Nanobody design against a Mycobacteriaceae ABM domain-containing protein

The target is an ABM domain-containing protein from Mycobacteriaceae: MTVTVILELRFKPDEVAAGRELMGRALQDTRAFDGNVRTDVLVDEDDEAHWLVYEIWETVEHDQAYRAFRAGEGKLTQLPPLLAAPPVKTRYVTSDI

The starting nanobody, numbered sequentially rather than by an antibody scheme, is: QVQLVESGGGMVQPGGSLRLSCAASGFTMIFYGMSWVRRAPGKGPEWVSYIRNFGSEKIYADSVKGRFTISRDNAKNTLYLQMNSLKPEDTALYYCARVPIGARFEADYWGQGTQVTVSS

This is the structural model for those sequences.
């Protein structure tokens, strides 16, 4: 059963360009990671520093393995200094509505 | 430090079977695809097989399809290659390799290899 993850990022206004470069490289790995069905970056049309990273994973276990990778061996140590606030990650399941 | 240690090689007659094992340490195996590469006497490396992180995709070189089966046990950090219907041309040093994220045929680390010899 697929799961959806939304990662909200709020960049410092003067770090958006650095954020684009860093996340562009990082998301290549995300899209190539086993179980990633898709990953899109949605940019707030009224605030270029406010992004949602929209991810679909084949299973909860695939998402969990990817998060463990980013918590350890694949940690993005250059990302926190670019952010104005901590990232917010929320996992969703698809409703049958 | 990444280490890959292959075992299970040996001498067998044509038509025989062997099961190779690869013990991985220094990294978490489920984060990566894994592969087997072999090197026959006097030849360069030949990619043999690939298995994705969770095993959802397995790819084989045409020369081994239907005879070899790649598998992994992520809880034990171990990769396997079941080799059936072995032929003299399968004689080679077999290497376990870690595949970089996003690749299928590349390797960033490999072990010292285990020798497989198929002869009468």

All structures and binding effects described here are computed predictions, not measurements.

Round 1 makes the nanobody mutation I101L, and the target is predicted to be engaged worse than by the starting design. In CDR3, I101 rests against target residues D29, A32, F33 and F69, whereas the leucine variant has no reliable pose. The two side chains are equal in size, so branching probably matters here. The starting design remains the parent sequence.

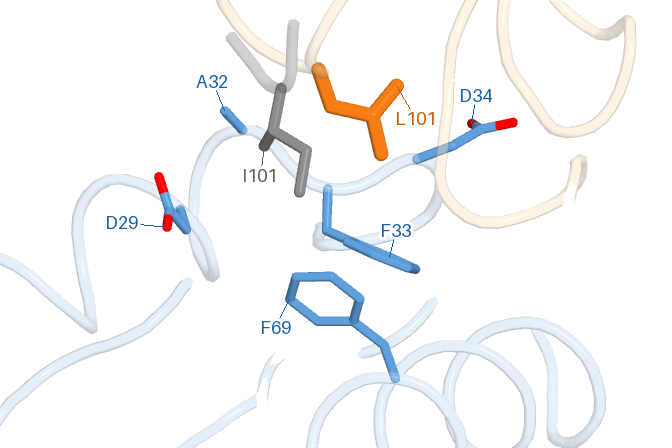
I101L laid onto the earlier pose, with the old side chain gray, the new one orange and target residues D29, A32, F33, D34 and F69 blue. Only one of the repeated predictions is pictured each time, with dashes for its possible hydrogen bonds; the text counts only contacts that most of the models share.

In round 2, F54L is annotated as affinity-reducing in the prediction. In CDR2, F54 hydrogen-bonds through its backbone to target D34 and lies against D34, E61, H62 and A65. The variant cannot be placed with confidence, perhaps because leucine covers less of that patch, and it is dropped.

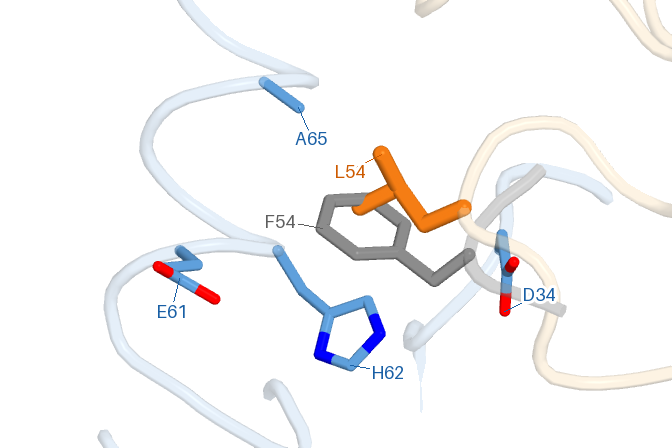
F54L with target residues D34, E61, H62 and A65.

Round 3's variant, I101F, shows a predicted loss in affinity. No dependable pose replaces isoleucine's fit against target D29, A32, F33 and F69. Hydrophobicity alone appears insufficient, and the ring may be too bulky. I101 stays.

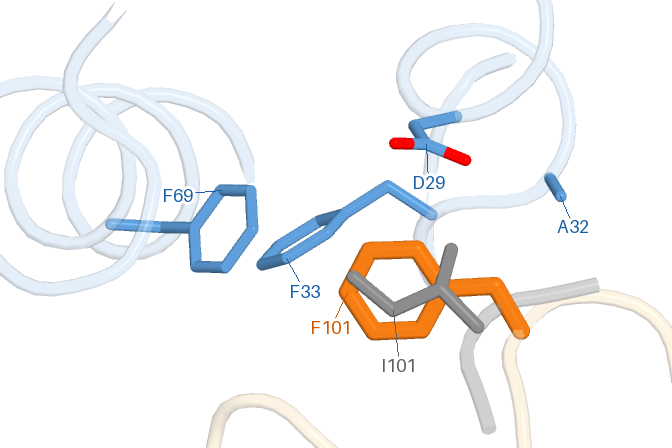
I101F with target residues D29, A32, F33 and F69.

With F27E in place in round 4, modelled binding is weaker than for the parent sequence. F27, in CDR1, only grazes target E73, so direct contacts do little to explain the variant's uncertain pose. A charge here might disturb the loop's own packing. The mutation is discarded.

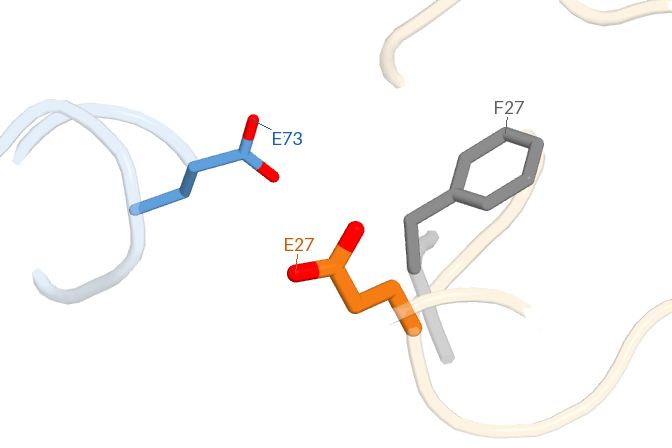
F27E beside target E73.

Round 5 combines I30S, F54L and F105Y, and the computed effect is roughly affinity-neutral. Binder positions 30 and 105 have no steady target contact before or after. L54 keeps its backbone bond and packing with target D34 but loses E61, H62 and A65. Binder Y32 gains a hydrogen bond to target E73, and binder N53 and G55 gain bonds to D34. Meanwhile, D34 loses its salt bridge with binder R52 and its packing with N53, and binder F31 leaves target F33. These changes may offset one another, and none of the mutations is kept.

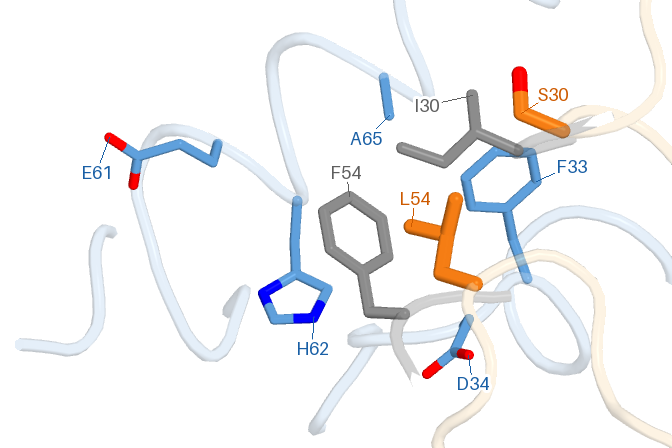
F54L and I30S with target residues F33, D34, E61, H62 and A65.

Variant F27L, in round 6, brings a large predicted gain in affinity. Like phenylalanine, leucine hardly reaches target E73. Elsewhere, binder Y32 gains a hydrogen bond to E73 and binder F31 loses contact with target F33. Leucine may let CDR1 settle more favorably, but both shifts also occur in round 5 without a gain, so they are an incomplete explanation. F27L enters the parent sequence.

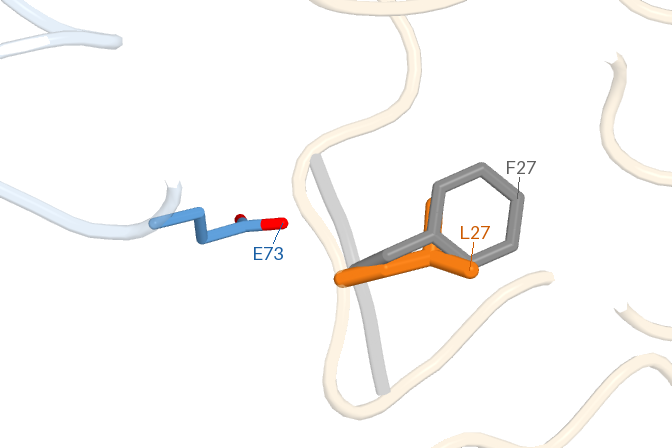
F27L beside target E73.

With Y32H, F54T and S56H together in round 7, the target is expected to be engaged far worse. In the parent sequence, Y32 hydrogen-bonds to target E73, S56 hydrogen-bonds to target D34, and F54 covers the patch beside D34. The variant has no credible pose and is rejected. With these contacts all altered at once, no single mutation can be blamed.

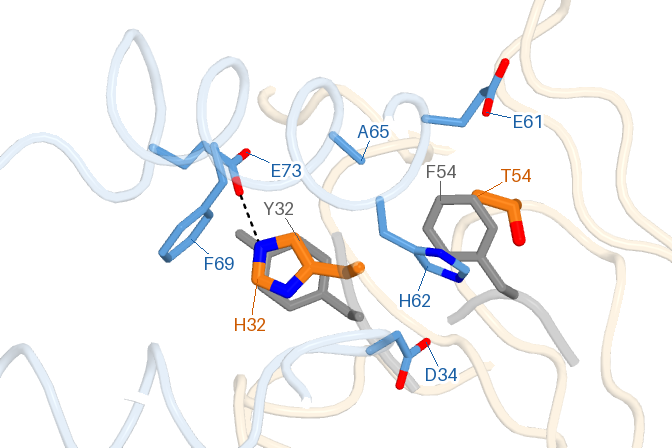
F54T and Y32H with target residues D34, E61, H62, A65, F69 and E73.

The prediction for F31P in round 8 is strongly affinity-reducing. The ring of binder F31 lies against target A68, F69 and E73, and the proline variant cannot be positioned reliably. Proline removes that broad surface and constrains the backbone, either of which could account for the loss. F31 is retained.

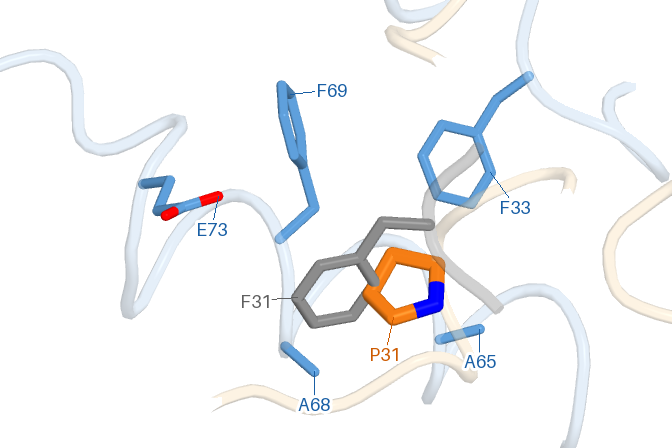
F31P with target residues F33, A65, A68, F69 and E73.

Round 9 tests L27Y and finds a large loss in computed affinity. L27 has only marginal contact with target E73, and the variant's placement is uncertain. Since leucine also outperforms phenylalanine, an aromatic ring may fit poorly within this loop. L27 stays.

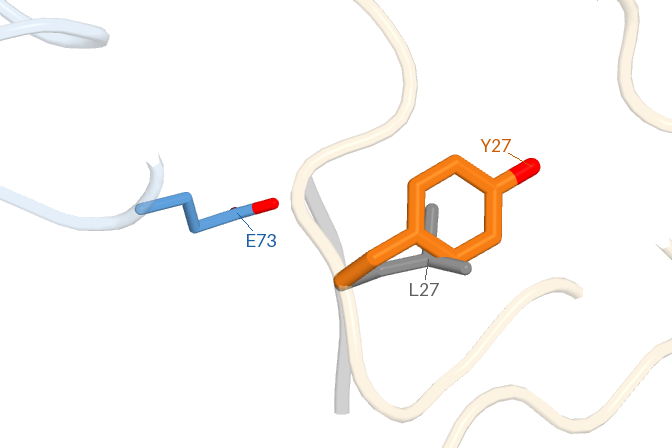
L27Y beside target E73.

With N53W in round 10, predicted binding falls far below that of the parent sequence. Binder N53 sits against target D34, while the tryptophan variant finds no convincing pose. A bulky indole probably suits this tight, polar spot poorly, and it is not kept.

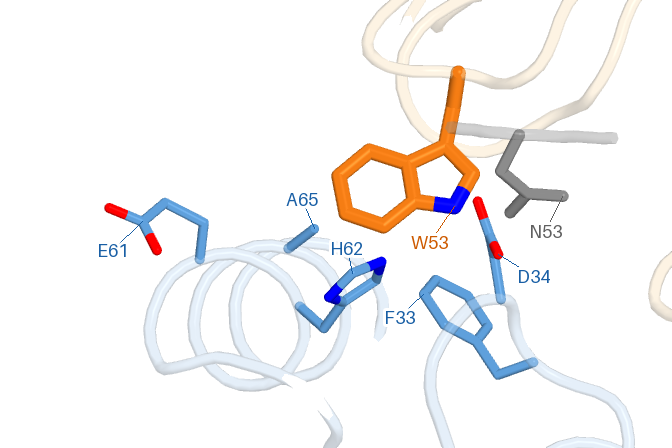
N53W with target residues F33, D34, E61, H62 and A65.

In round 11, N53Q is predicted to be affinity-enhancing. Glutamine preserves the packing against target D34 and adds a backbone hydrogen bond to it, one that N53 makes in the starting design but lacks in the parent sequence. The longer amide may help seat CDR2 while keeping it polar. N53Q is carried forward.

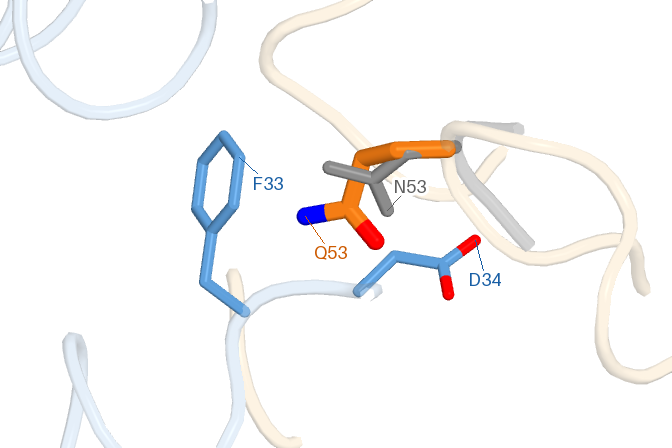
N53Q with target residues F33 and D34.

Variant F54L, tried on the new parent sequence in round 12, gives a loss in modelled affinity. Leucine holds the backbone bond to target D34 and still touches E61 and H62, but no longer packs against D34 or A65. This suggests that the ring spans the patch better, and F54 remains.

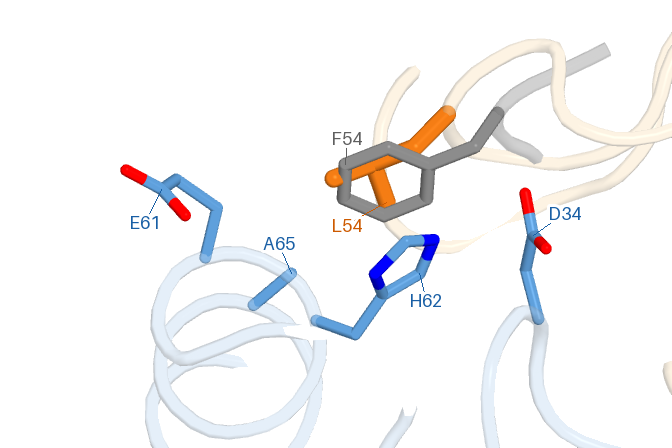
F54L with target residues D34, E61, H62 and A65.

With the reversion L27F in round 13, the target is predicted to be engaged worse. Either residue merely brushes target E73, but binder Y32 loses its packing against E73. This supports the idea that position 27 acts through its CDR1 neighbors. Leucine is retained.

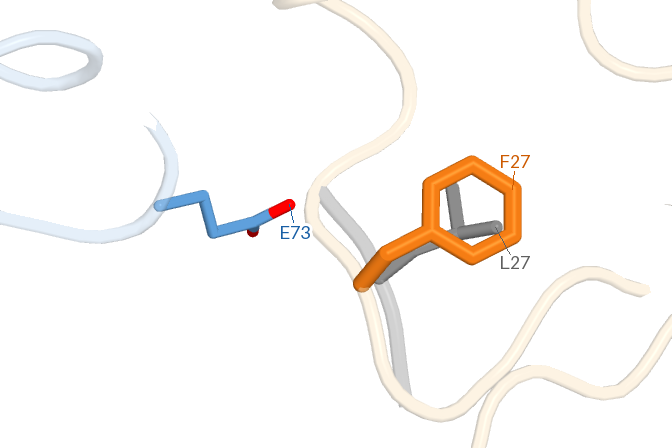
L27F beside target E73.

Round 14's mutation, F105R, is computed to be about affinity-neutral. Neither side chain makes lasting contact with the target, which probably explains why this CDR3 position tolerates such different chemistry. The parent sequence is unchanged.

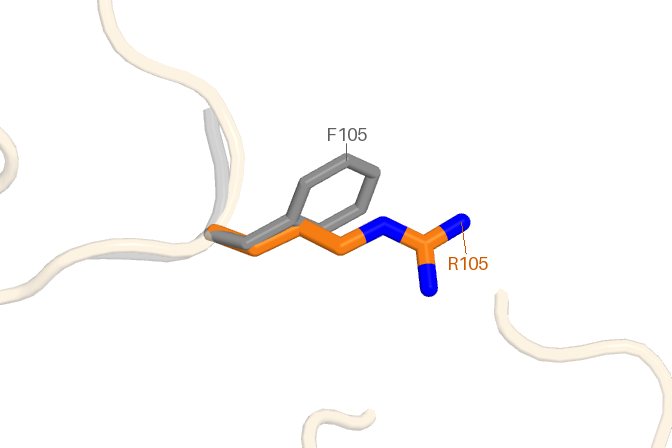
F105R, with no target residue close enough to be drawn.

Variant R52H, in round 15, shows a large predicted loss in affinity. Binder R52 hydrogen-bonds to the backbone of target A32, lies against D34 and forms a salt bridge with it. Histidine is shorter and mostly uncharged, so it probably cannot reproduce this arrangement. The variant lacks a trustworthy pose and is dropped.

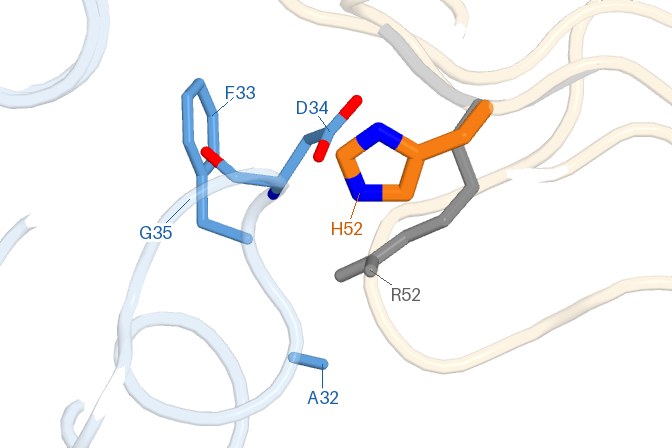
R52H laid onto the earlier pose, with target residues A32, F33, D34 and G35.

With I101Y in round 16, modelled binding is far worse than for the parent sequence. Isoleucine's contacts with target D29, A32, F33 and F69 again give way to an uncertain pose. As with phenylalanine, the ring is probably too large, and burying a hydroxyl may add a cost. I101 stays.

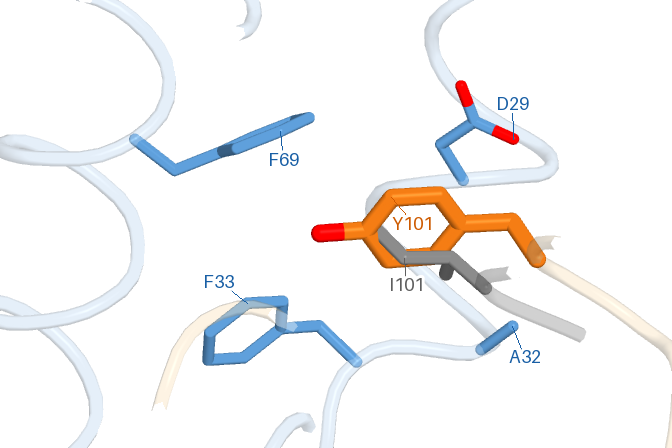
I101Y with target residues D29, A32, F33 and F69.

In round 17, the prediction marks R52L as strongly affinity-reducing. Leucine still touches target D34, but the salt bridge and the hydrogen bond to the A32 backbone are gone. Together with R52H, this points to arginine's charge and reach as the important features. R52 is kept.

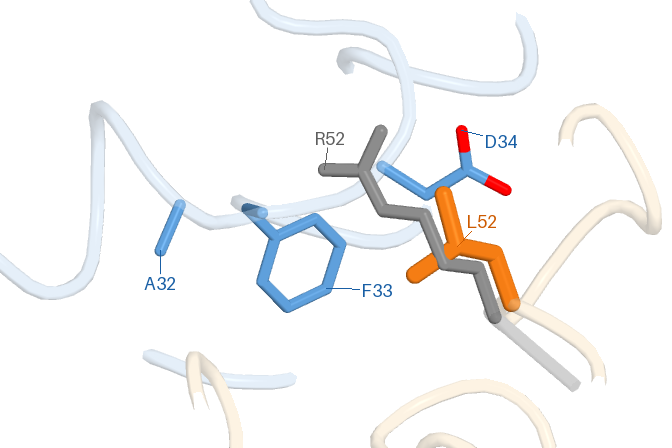
R52L with target residues A32, F33 and D34.

Round 18's variant carries I30L, K58I and F105R and shows a gain in predicted affinity. Where binder I30 only skims target F33 and A65, L30 packs against A65. Binder positions 58 and 105 have no stable target contact in either form. The added hydrophobic contact is a plausible cause, especially as F105R alone is about neutral, but neither I30L nor K58I is tested separately. All three join the parent sequence.

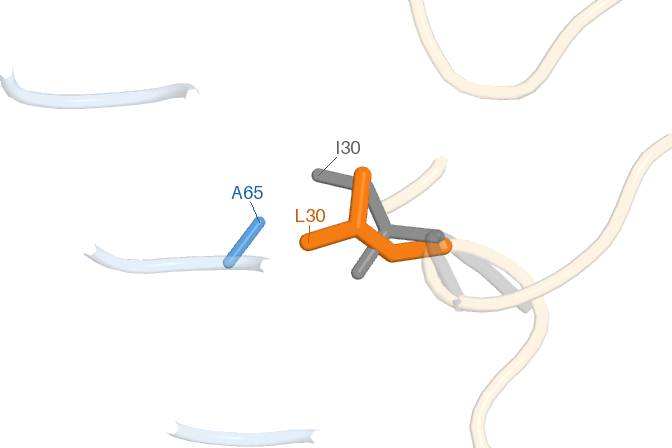
I30L beside target A65.

With Q53N, F54L and A103S in round 19, the target is expected to be engaged far worse. In the parent sequence, Q53 and F54 both meet target D34, with F54 extending to E61, H62 and A65, while binder A103 has no steady contact. The variant cannot be placed reliably and is rejected. Earlier rounds cast suspicion on Q53N and F54L, but this one cannot separate the three effects.

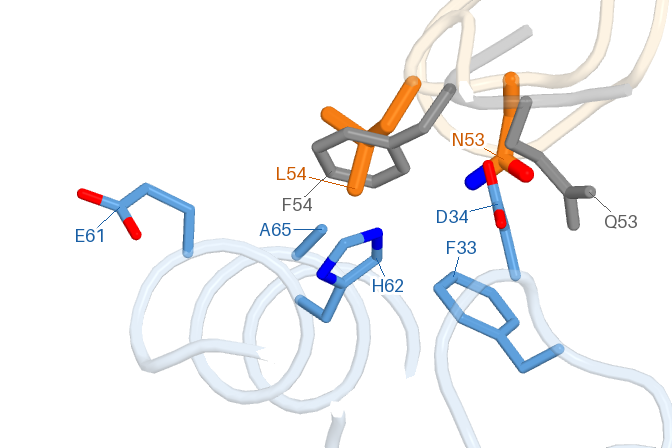
F54L and Q53N with target residues F33, D34, E61, H62 and A65.

The best design overall comes from round 18 and carries F27L, I30L, N53Q, K58I and F105R. Its interface is modelled with confidence, and it is predicted to bind far better than the starting nanobody. Its sequence is: QVQLVESGGGMVQPGGSLRLSCAASGLTMLFYGMSWVRRAPGKGPEWVSYIRQFGSEIIYADSVKGRFTISRDNAKNTLYLQMNSLKPEDTALYYCARVPIGARREADYWGQGTQVTVSS

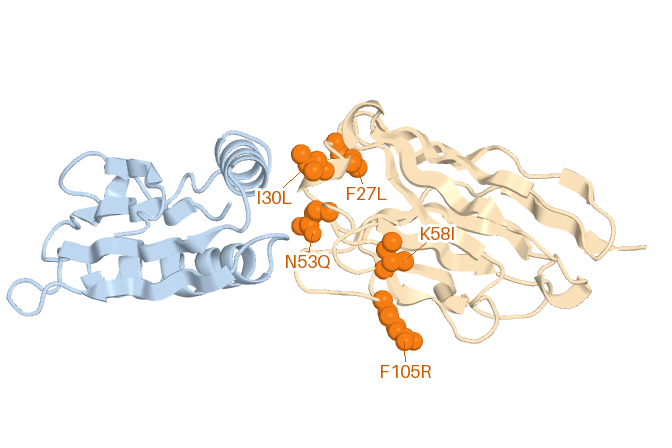
The final complex, with the target pale blue, the binder pale orange and the side chains that differ from the start as orange spheres.

The predictions favor a binder that meets the target's acidic D34 and E73 with polar contacts and covers the nearby helical surface with well-fitted hydrophobic side chains. Around target D34, they favor binder R52 for its salt bridge and its bond to the target's A32 backbone, supported by a hydrogen bond from S56 and by the F54 ring reaching across to target E61, H62 and A65. Glutamine is preferred at binder position 53, although its backbone bond is absent from the final model, leaving the reason uncertain. Binder position 101 favors isoleucine's branched shape against target D29, A32, F33 and F69.

In CDR1, binder T28 and Y32 offer hydroxyl groups to target E73, though neither is tested alone, and binder F31 lays an aromatic face on target A68, F69 and E73. Leucine is favored at binder position 27, apparently for the loop's shape, and more tentatively at 30, against target A65. The predictions argue against glutamate or aromatic rings at binder position 27, proline at 31, shorter uncharged residues at 52, tryptophan at 53, a smaller side chain at 54, and leucine or aromatic rings at 101. Position 105 lies outside the modelled interface and appears to leave the most freedom.